# Side-chain swaps in a minibinder against a tape measure chaperone

The starting design was a 70-residue minibinder with two helices, both resting against the tape measure chaperone from Eclunavirus (the sequence used may be one domain of it).

Target: MAKMKLTIKKRPNFNLKLELQMPDTDDLAVVNLTVEHRKAKELGALFNAPPEERLDDVTFFKEFVKGWDLEEEFNDENIREVIEWFPNIMVTFTYEYMKALTGQRVKN

Starting binder: DEEDEDEDELAEILRWFRAFWLRRFDKMMKKIEKRVRRKGKDDDKVRIYRKRVVEESEAMQEEMEEFFEN

This is the structural model for those sequences.
Amino acid sequence: MAKMKLTIKKRPNFNLKLELQMPDTDDLAVVNLTVEHRKAKELGALFNAPPEERLDDVTFFKEFVKGWDLEEEFNDENIREVIEWFPNIMVTFTYEYMKALTGQRVKN
Amino acid sequence: DEEDEDEDELAEILRWFRAFWLRRFDKMMKKIEKRVRRKGKDDDKVRIYRKRVVEESEAMQEEMEEFFEN
């Protein structure tokens, strides 16, 4: 297939490295995510949504994450499998995203 | 003072992240407990995994709480 798609349609994106606990080994799974910066209003709508407006996990994940360095193709089926394999991924993502977004500059 | 307004917005955003994080922490623990039940209580690998995830998540929460207080 020709390389017709050059992914340049990103807005402010950055790399977010996650180190996830694995159930059967002491080693950490390292995943590098390409994540999109979000404005304050968008964060409130997504993170503080009332129960009836909350997105499912795959949809929510895709609101921020636009790609990854895993061997698997970045698509809904594989995203669901990753979330199921690593139950701590959303907790870890939220923690790392908040730190990256608000910056290490808020350390005192 | 515009500096105070920016701090108010940041504080609200951090409260949203904290609230969301706590809900996801609860969901994560339920998934881990379900996995523990399937593997049995005496599976050392599952027990160690649970301990590591809990300790790591508690460290993250402590850092977040300190961040909110400072």
């Amino acid at each position: 297939m020709a390389k017709m798609k050059l992914t340049i349609k990103k807005r402010p994106n950055f790399n977010l490295k996650l180190e996830l606990q694995m159930p059967d080994t002491d080693d950490l799974a390292v995943v590098n995510l390409t994540v999109e910066h979000r404005k304050a209003k968008e964060l409130g709508a997504l993170f503080n949504a009332p129960p009836e407006e909350r997105l499912d996990d795959v949809t929510f994940f895709k609101e921020f994450v636009k790609g990854w360095d895993l061997e698997e193709e970045f698509n809904d089926e594989n995203i669901r499998e990753v979330i199921e394999w690593f139950p701590n991924i959303m907790v870890t993502f939220t923690y790392e995203y908040m730190k990256a977004l608000t910056g290490q500059r808020v350390k005192n | 003072d515009e500096e105070d307004e920016d701090e108010d917005e940041l504080a609200e955003i951090l409260r949203w992240f904290r609230a969301f994080w706590l809900r996801r922490f609860d969901k994560m623990m339920k998934k881990i407990e379900k996995r523990v039940r399937r593997k049995g209580k005496d599976d050392d690998k599952v027990r160690i995994y649970r301990k590591r995830v809990v300790e790591e998540s508690e460290a993250m929460q402590e850092e977040m709480e300190e961040f909110f207080e400072n």

The structures and binding effects are all model predictions, and experiments might show otherwise.

On binder helix 1, I13, W16, F17, F20 and W21 covered a largely hydrophobic target surface including L43, F47, F60, V91, T94 and M98. Further along, binder R24 paired with target D57, and binder R35 reached target E84 and P87. Helix 2 set Y49 and R52 against the target's Q21–D26 loop, and M60, E63 and M64 around target Y95. Each mutant was compared with the reference, the best design up to that point.

## 1. F20->I/F67->T

Binder F20 lay against target F47, F60 and T94, and binder F67 against target V106. The mutant was predicted to bind more weakly. It could not be placed reliably on the target, so its contacts were unknown. Loss of aromatic surface at either position may have contributed.

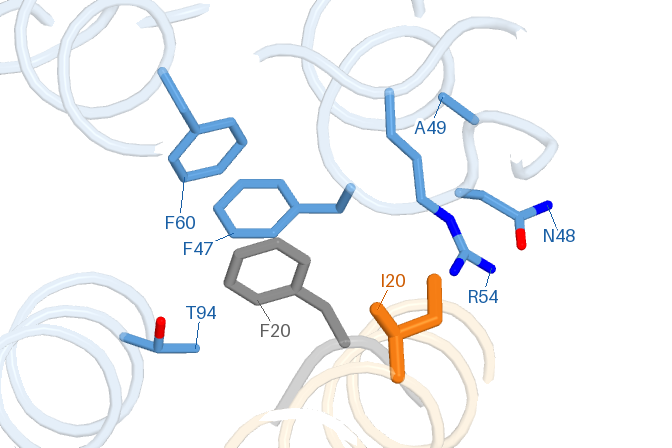
F20->I laid onto the reference pose near target F47, F60 and T94, with the old side chain gray, the new one orange and target residues blue. Each close-up shows one of several predicted models, with close polar atoms joined by dashes; the text counts only contacts that most of the models share.

## 2. K45->Q

K45, on binder helix 2, only grazed target P23 and D24. With glutamine there, the design was predicted to bind more tightly and became the reference. Q45 rested on target D24 and hydrogen-bonded to its backbone, while binder R35 and R52 gained hydrogen bonds to the target's W85 backbone and Q21, respectively. The shorter amide probably fitted this loop better.

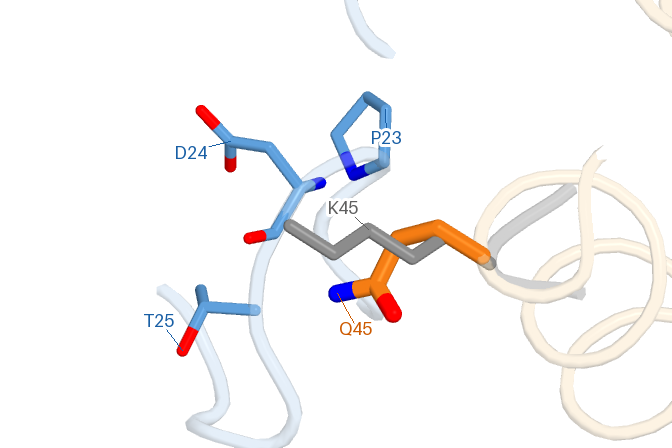
K45->Q beside target P23, D24 and T25.

## 3. E9->I/K31->R/Q45->F/F67->L

Binder E9 touched target A40, K31 paired with target D57, Q45 held target D24, and F67 now lay on target T102. Predicted binding weakened. F45 covered target P23 and D24 but could not supply the hydrogen bond, and R31 traded its salt bridge for a bond to the target's I83 backbone. These polar losses were plausible causes, though neither was isolated.

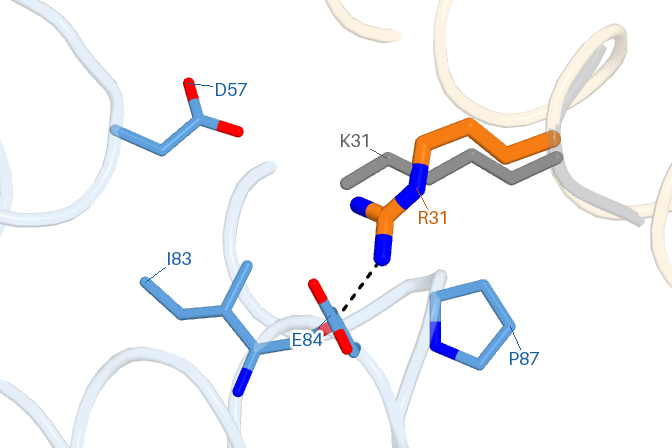
K31->R near target D57, I83, E84 and P87.

## 4. E7->F/R24->Q/R35->N/R52->I

Binder E7 had no lasting partner. R24 paired with target D57, R35 bonded to the backbone of target E84 and W85, and R52 engaged target Q21, T25 and D26. This combination was predicted to bind more weakly. The arginines' polar contacts all disappeared, as did binder Q45's hydrogen bond. The shorter replacements probably lacked the reach, but which loss mattered was unclear.

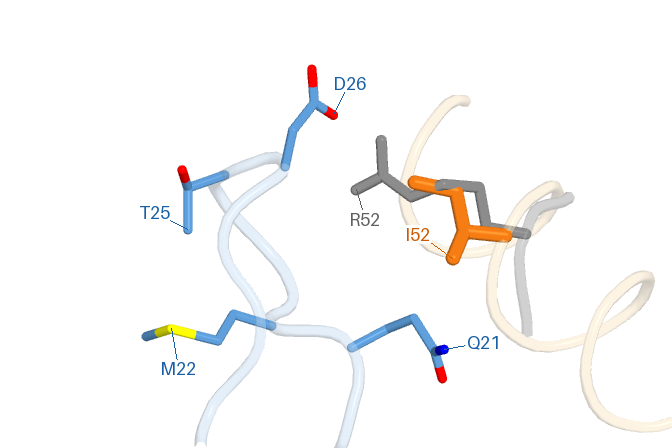
R52->I beside target Q21, M22, T25 and D26.

## 5. Y49->I

Binder Y49 spread across target Q21, M22 and P23. The swap gave a mutant predicted to bind more weakly. I49 reached only target P23, and binder Q45 let go of target D24. The broad ring apparently covered the loop, and helped position its neighbour, in a way that a compact branched side chain could not.

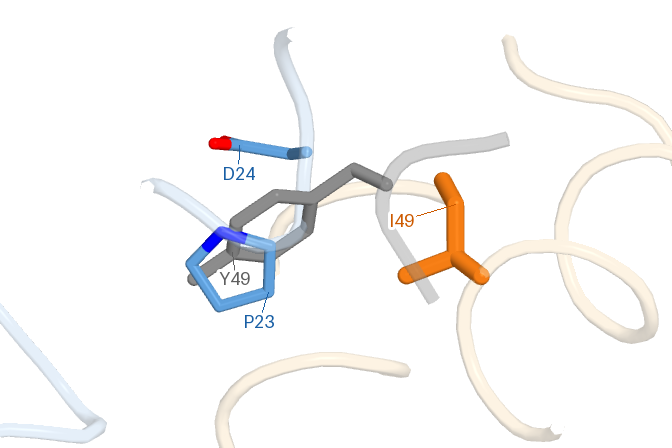
Y49->I near target P23 and D24, with the old binder laid onto the new pose.

## 6. D6->E/E9->K/R23->Q/E63->D

Binder D6 was free of the target, E9 met target A40, and E63 hydrogen-bonded to target Y95. Binder R23 bonded to the target's F47 backbone while close to its positive R54. Predicted binding was essentially unchanged, and the reference stayed. D63 kept the bond to target Y95. Q23 gave up both a hydrogen bond and a repulsion, which may have cancelled out.

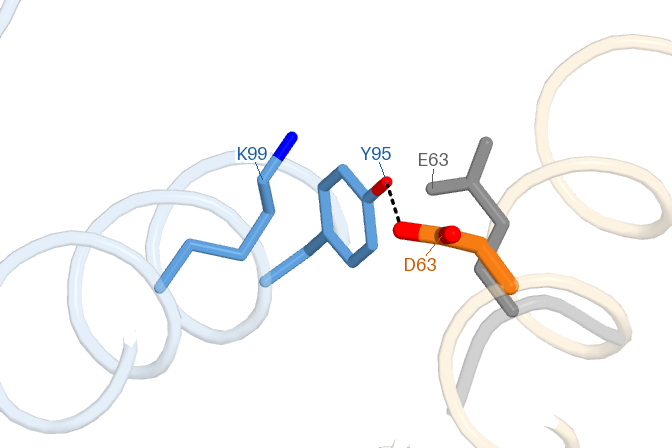
E63->D beside target Y95 and K99.

## 7. F17->M

Binder F17 sat mid-helix against target F47, T94 and M98. The mutant was predicted to bind far more weakly. M17 kept target F47 and T94 but missed M98, the pose shifted, and binder W21 and R23 lost their hydrogen bonds to the target backbone. In this background, the rigid ring seemed to hold helix 1 in register.

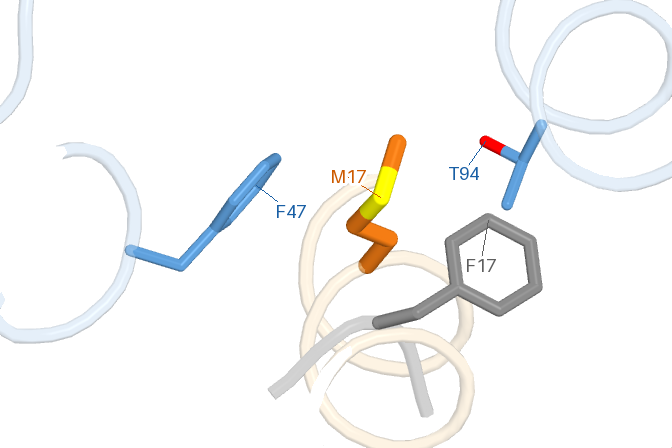
F17->M near target F47 and T94, with the old binder laid onto the new pose.

## 8. E9->L/Y49->R/E63->R/M64->N

Binder E9 touched target A40 and Y49 covered target Q21–P23, while E63 and M64 flanked target Y95. Predicted binding fell sharply, and no dependable pose emerged. Contacts therefore could not explain the result, although disturbing both ends of helix 2's binding face was a possible cause.

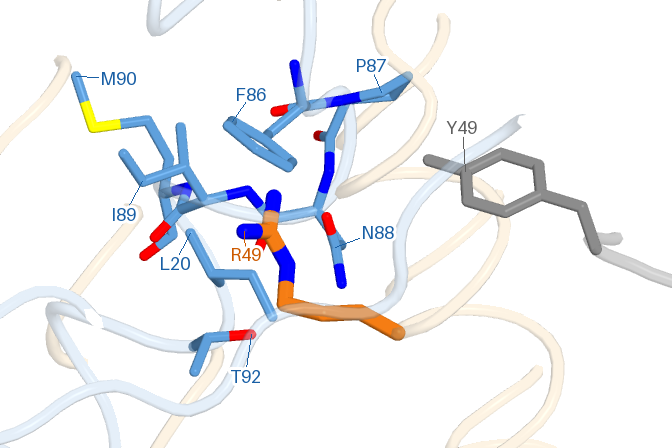
Y49->R laid onto the reference pose, near target L20, F86, P87 and N88.

## 9. R24->S/K27->N/Y49->V/R52->L

Binder R24 and K27 formed salt bridges with target D57, and binder Y49 and R52 gripped the target's Q21–D26 loop. The result was predicted to bind more weakly. Those bridges vanished, V49 retained only target P23, and L52 merely brushed target D26. Binder Q45 again released target D24, consistent with its depending on the tyrosine, though lost charge pairing may also have counted.

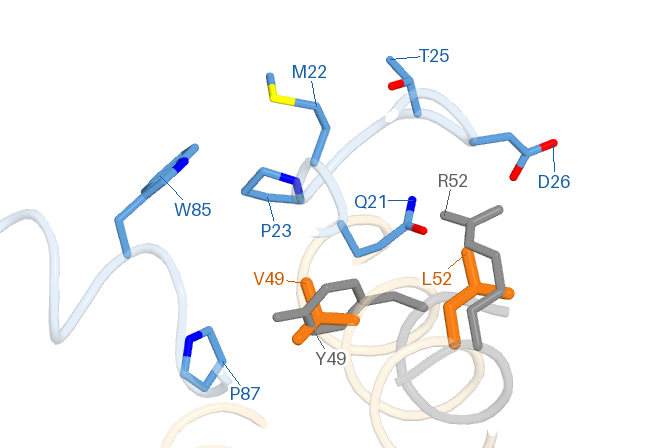
Y49->V/R52->L near target Q21, M22, P23, T25 and D26.

## 10. D1->M/L14->K/R24->Q/F67->M

Binder D1 had no stable contact, L14 skimmed target M98 and T102, R24 paired with target D57, and F67 leaned on target T102. This mutant was predicted to bind more tightly, and all four swaps were carried forward. K14 settled against target T102, but Q24 lost the salt bridge and M67 only grazed target Y95. The contacts did not readily explain the gain.

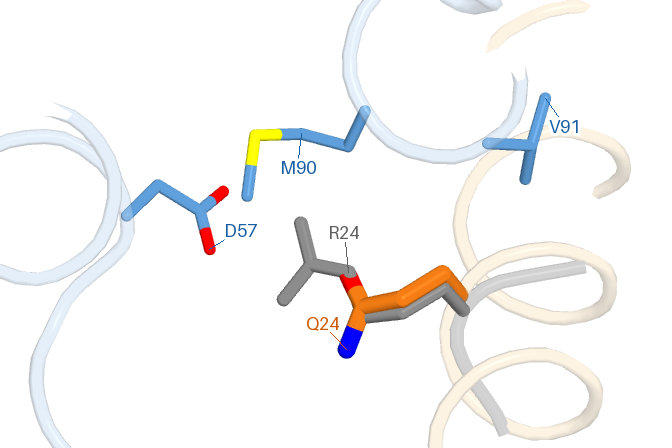
R24->Q near target D57, M90 and V91.

## 11. E3->P/F20->K/K31->R/E63->S

Binder E3 brushed target K107, F20 lay on target F47, F60 and T94, K31 paired with target D57, and E63 engaged target Y95 and K99. The mutant was predicted to bind about as tightly and was not kept. K20 still met target F47 and F60, presumably through its hydrocarbon stem. R31 preserved its salt bridge, and S63 hydrogen-bonded to target Y95.

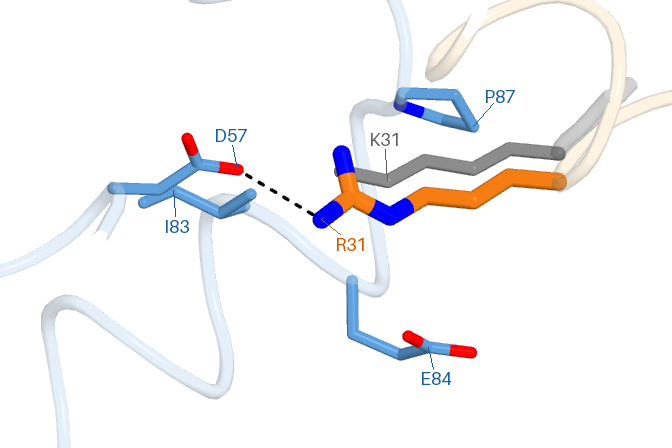
K31->R beside target D57, I83, E84 and P87.

## 12. E5->Y/F17->M

E5, in the binder's N-terminal loop, had no persistent partner, while F17 contacted target F47, T94 and M98. Together the swaps gave a design predicted to bind more tightly, which became the reference. Y5 nestled among target H37, K39, A40, L43 and L101, hydrogen-bonding to H37 and the R38 backbone. Binder D4 also engaged target H37, and M17 kept the phenylalanine's partners while adding target Y97.

Since F17->M alone had been costly, the tyrosine plausibly supplied an anchor that let methionine fit. However, E5->Y was not tested alone, and the swaps from mutant 10 were now present too.

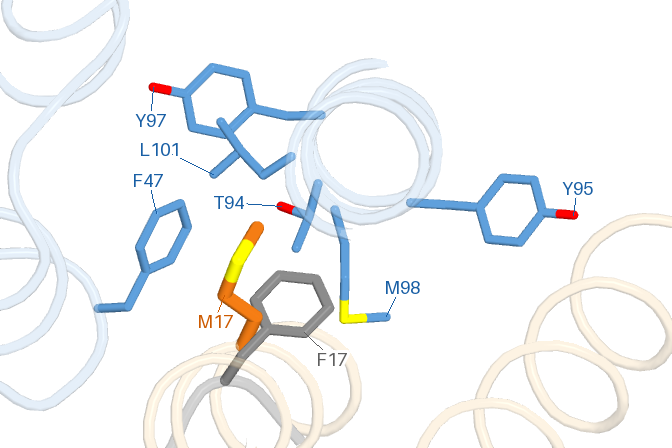
F17->M among target F47, T94, Y97 and M98.

## 13. K31->L/I32->T/R35->Y/M64->I

Binder K31 paired with target D57, I32 touched target P87, R35 bonded to the backbone of target E84 and W85, and M64 spanned target Y95 and M98. The mutant was predicted to bind much more weakly. Y35 made broad new contacts, including a hydrogen bond to target D24, but L31 lost the salt bridge, I64 lost target M98, and binder Y5 left target H37. These losses may have outweighed the added packing.

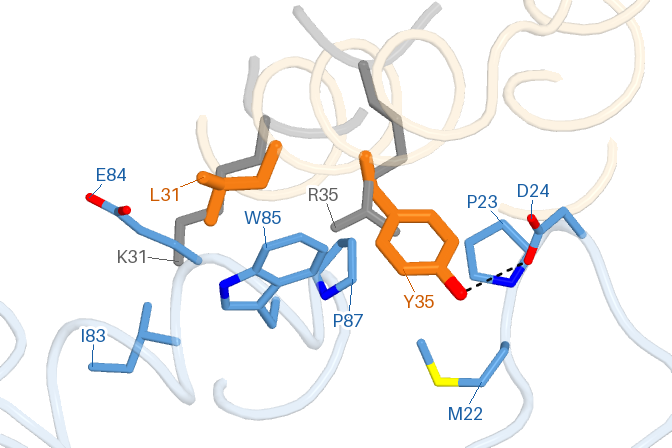
R35->Y/K31->L near target P23, D24, W85 and P87, with the old binder laid onto the new pose.

## 14. K14->M/E56->Q

Binder K14 rested on target T102, and binder E56 hydrogen-bonded to target Q21. Predicted binding hardly moved, so the reference stood. M14 kept the same partner, suggesting that charge mattered little there, while Q56 found a substitute hydrogen bond on the target's E19 backbone.

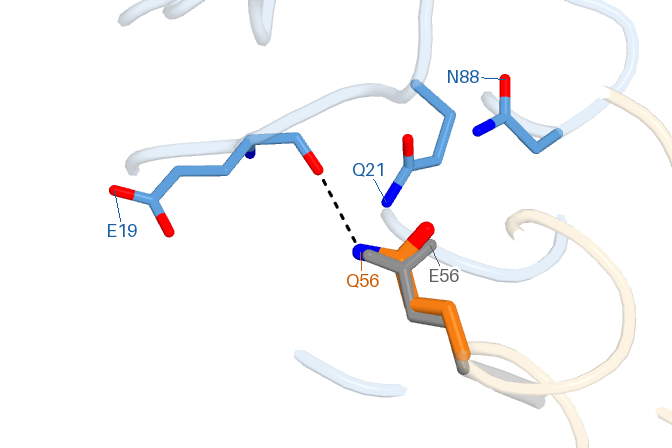
E56->Q near target E19, Q21 and N88.

## 15. R35->I

Binder R35 touched target P23 and P87 and bonded to the backbone of target E84 and W85. The mutant was predicted to bind about equally well and was not adopted. I35 made only glancing contact with target P87. The arginine's bonds thus seemed to add little, perhaps because water could satisfy the same groups.

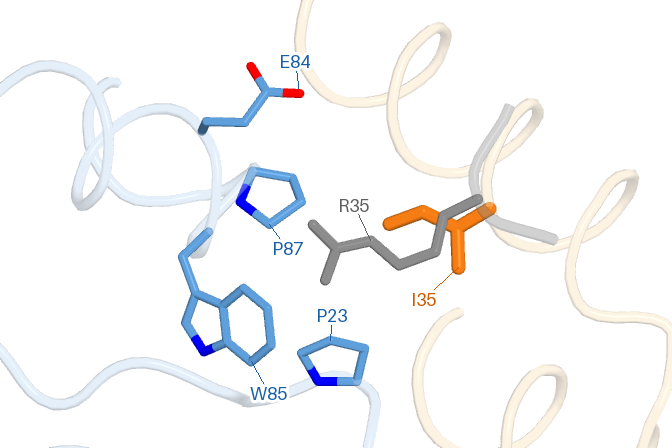
R35->I near target P23, E84, W85 and P87.

## 16. D4->E/F20->Y/Q24->H/R52->F

Binder D4 bonded to target H37, F20 met target F47, F60 and T94, Q24 touched target M90, and R52 paired with target D26. Much weaker binding was predicted. Y20 and H24 kept their partners, but E4 disengaged and F52 lost the salt bridge. Those losses, or a hydroxyl placed in hydrophobic surroundings, could have been responsible.

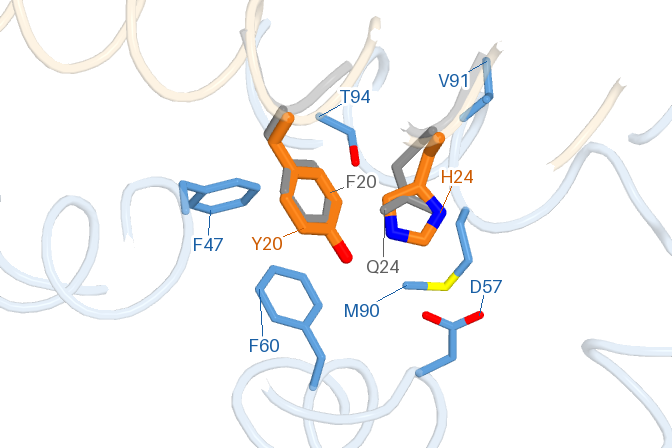
F20->Y/Q24->H near target F47, D57, F60, M90 and T94.

## 17. E56->R/M64->Y

Binder E56 bonded to target Q21, and binder M64 lay across target Y95 and M98. This mutant was predicted to bind more weakly. R56 moved to target L28, while Y64 kept its partners and bonded to the target's T94 backbone. Binder L10 lost target T102. Either the charge reversal or the bulkier ring may have unsettled the fit.

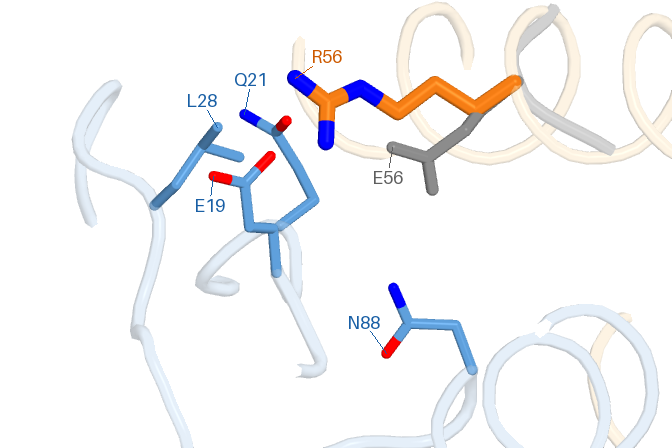
E56->R near target E19, Q21, L28 and N88.

## 18. N70->Q

N70, at the binder's C terminus, made no regular contact with the target. Predicted binding remained about level, and the reference was retained. Q70 also stayed clear, which probably explained the lack of effect.

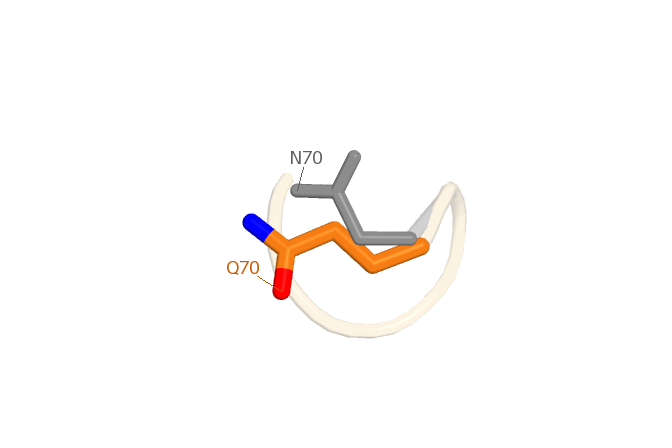
N70->Q, with no target residue close enough to be drawn.

## 19. K31->E/M64->A

Binder K31 paired with target D57, and binder M64 covered target Y95 and M98. With both replaced, the design was predicted to bind more weakly. E31 kept contact with target P87 but lost the salt bridge, and A64 scarcely reached the methionine's partners. An acid near target D57 and thinner packing were both plausible costs.

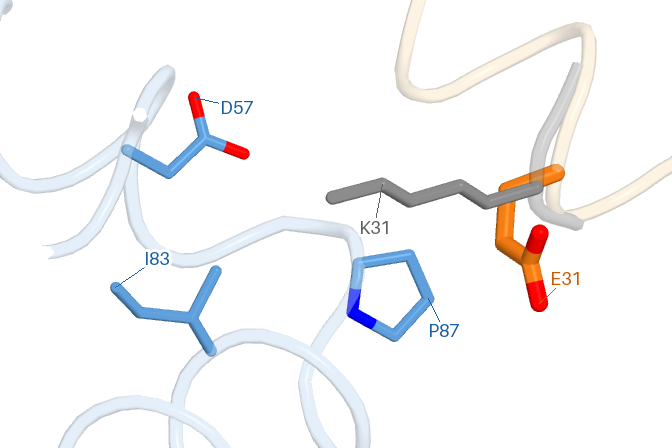
K31->E near target D57, I83 and P87.

## The final design

The best design overall was mutant 12: MEEDYDEDELAEIKRWMRAFWLRQFDKMMKKIEKRVRRKGKDDDQVRIYRKRVVEESEAMQEEMEEMFEN

It carried D1->M/E5->Y/L14->K/F17->M/R24->Q/K45->Q/F67->M and was predicted to bind far more tightly than the start, with a confidently modelled interface.

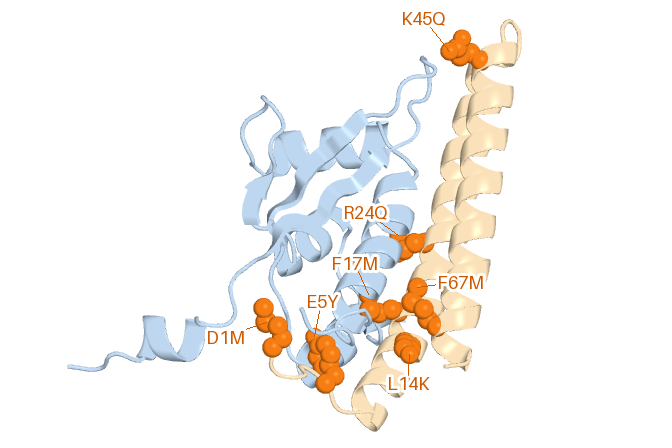
The final complex, with the target pale blue, the binder pale orange and side chains that differ from the start as orange spheres.

## What the target wants from a binder

The predictions favored a hydrophobic face on helix 1, with binder I13, W16, M17, F20 and W21 covering the target surface around L43, F47 and T94. Binder position 17 depended on context: methionine was very costly on its own, but acceptable in a later design where binder Y5 reached the site around target H37.

At the target's Q21–D26 loop, the clearest preferences were a hydrogen-bonding glutamine at binder position 45 and a broad tyrosine ring at 49, each supported by a single swap. The predictions also favored keeping binder R52 opposite target D26, a positive residue at binder 31 near target D57, and binder M64 across target Y95 and M98, although that evidence came only from combined swaps.

Binder positions 14, 35 and 70 allowed some variation, and aspartate or serine at 63 still bonded to target Y95. The modelled results argued against small branched residues at binder 49, and against combinations that removed the positive charge at 31 or 52 or replaced the methionine at 64, even when they added contacts elsewhere.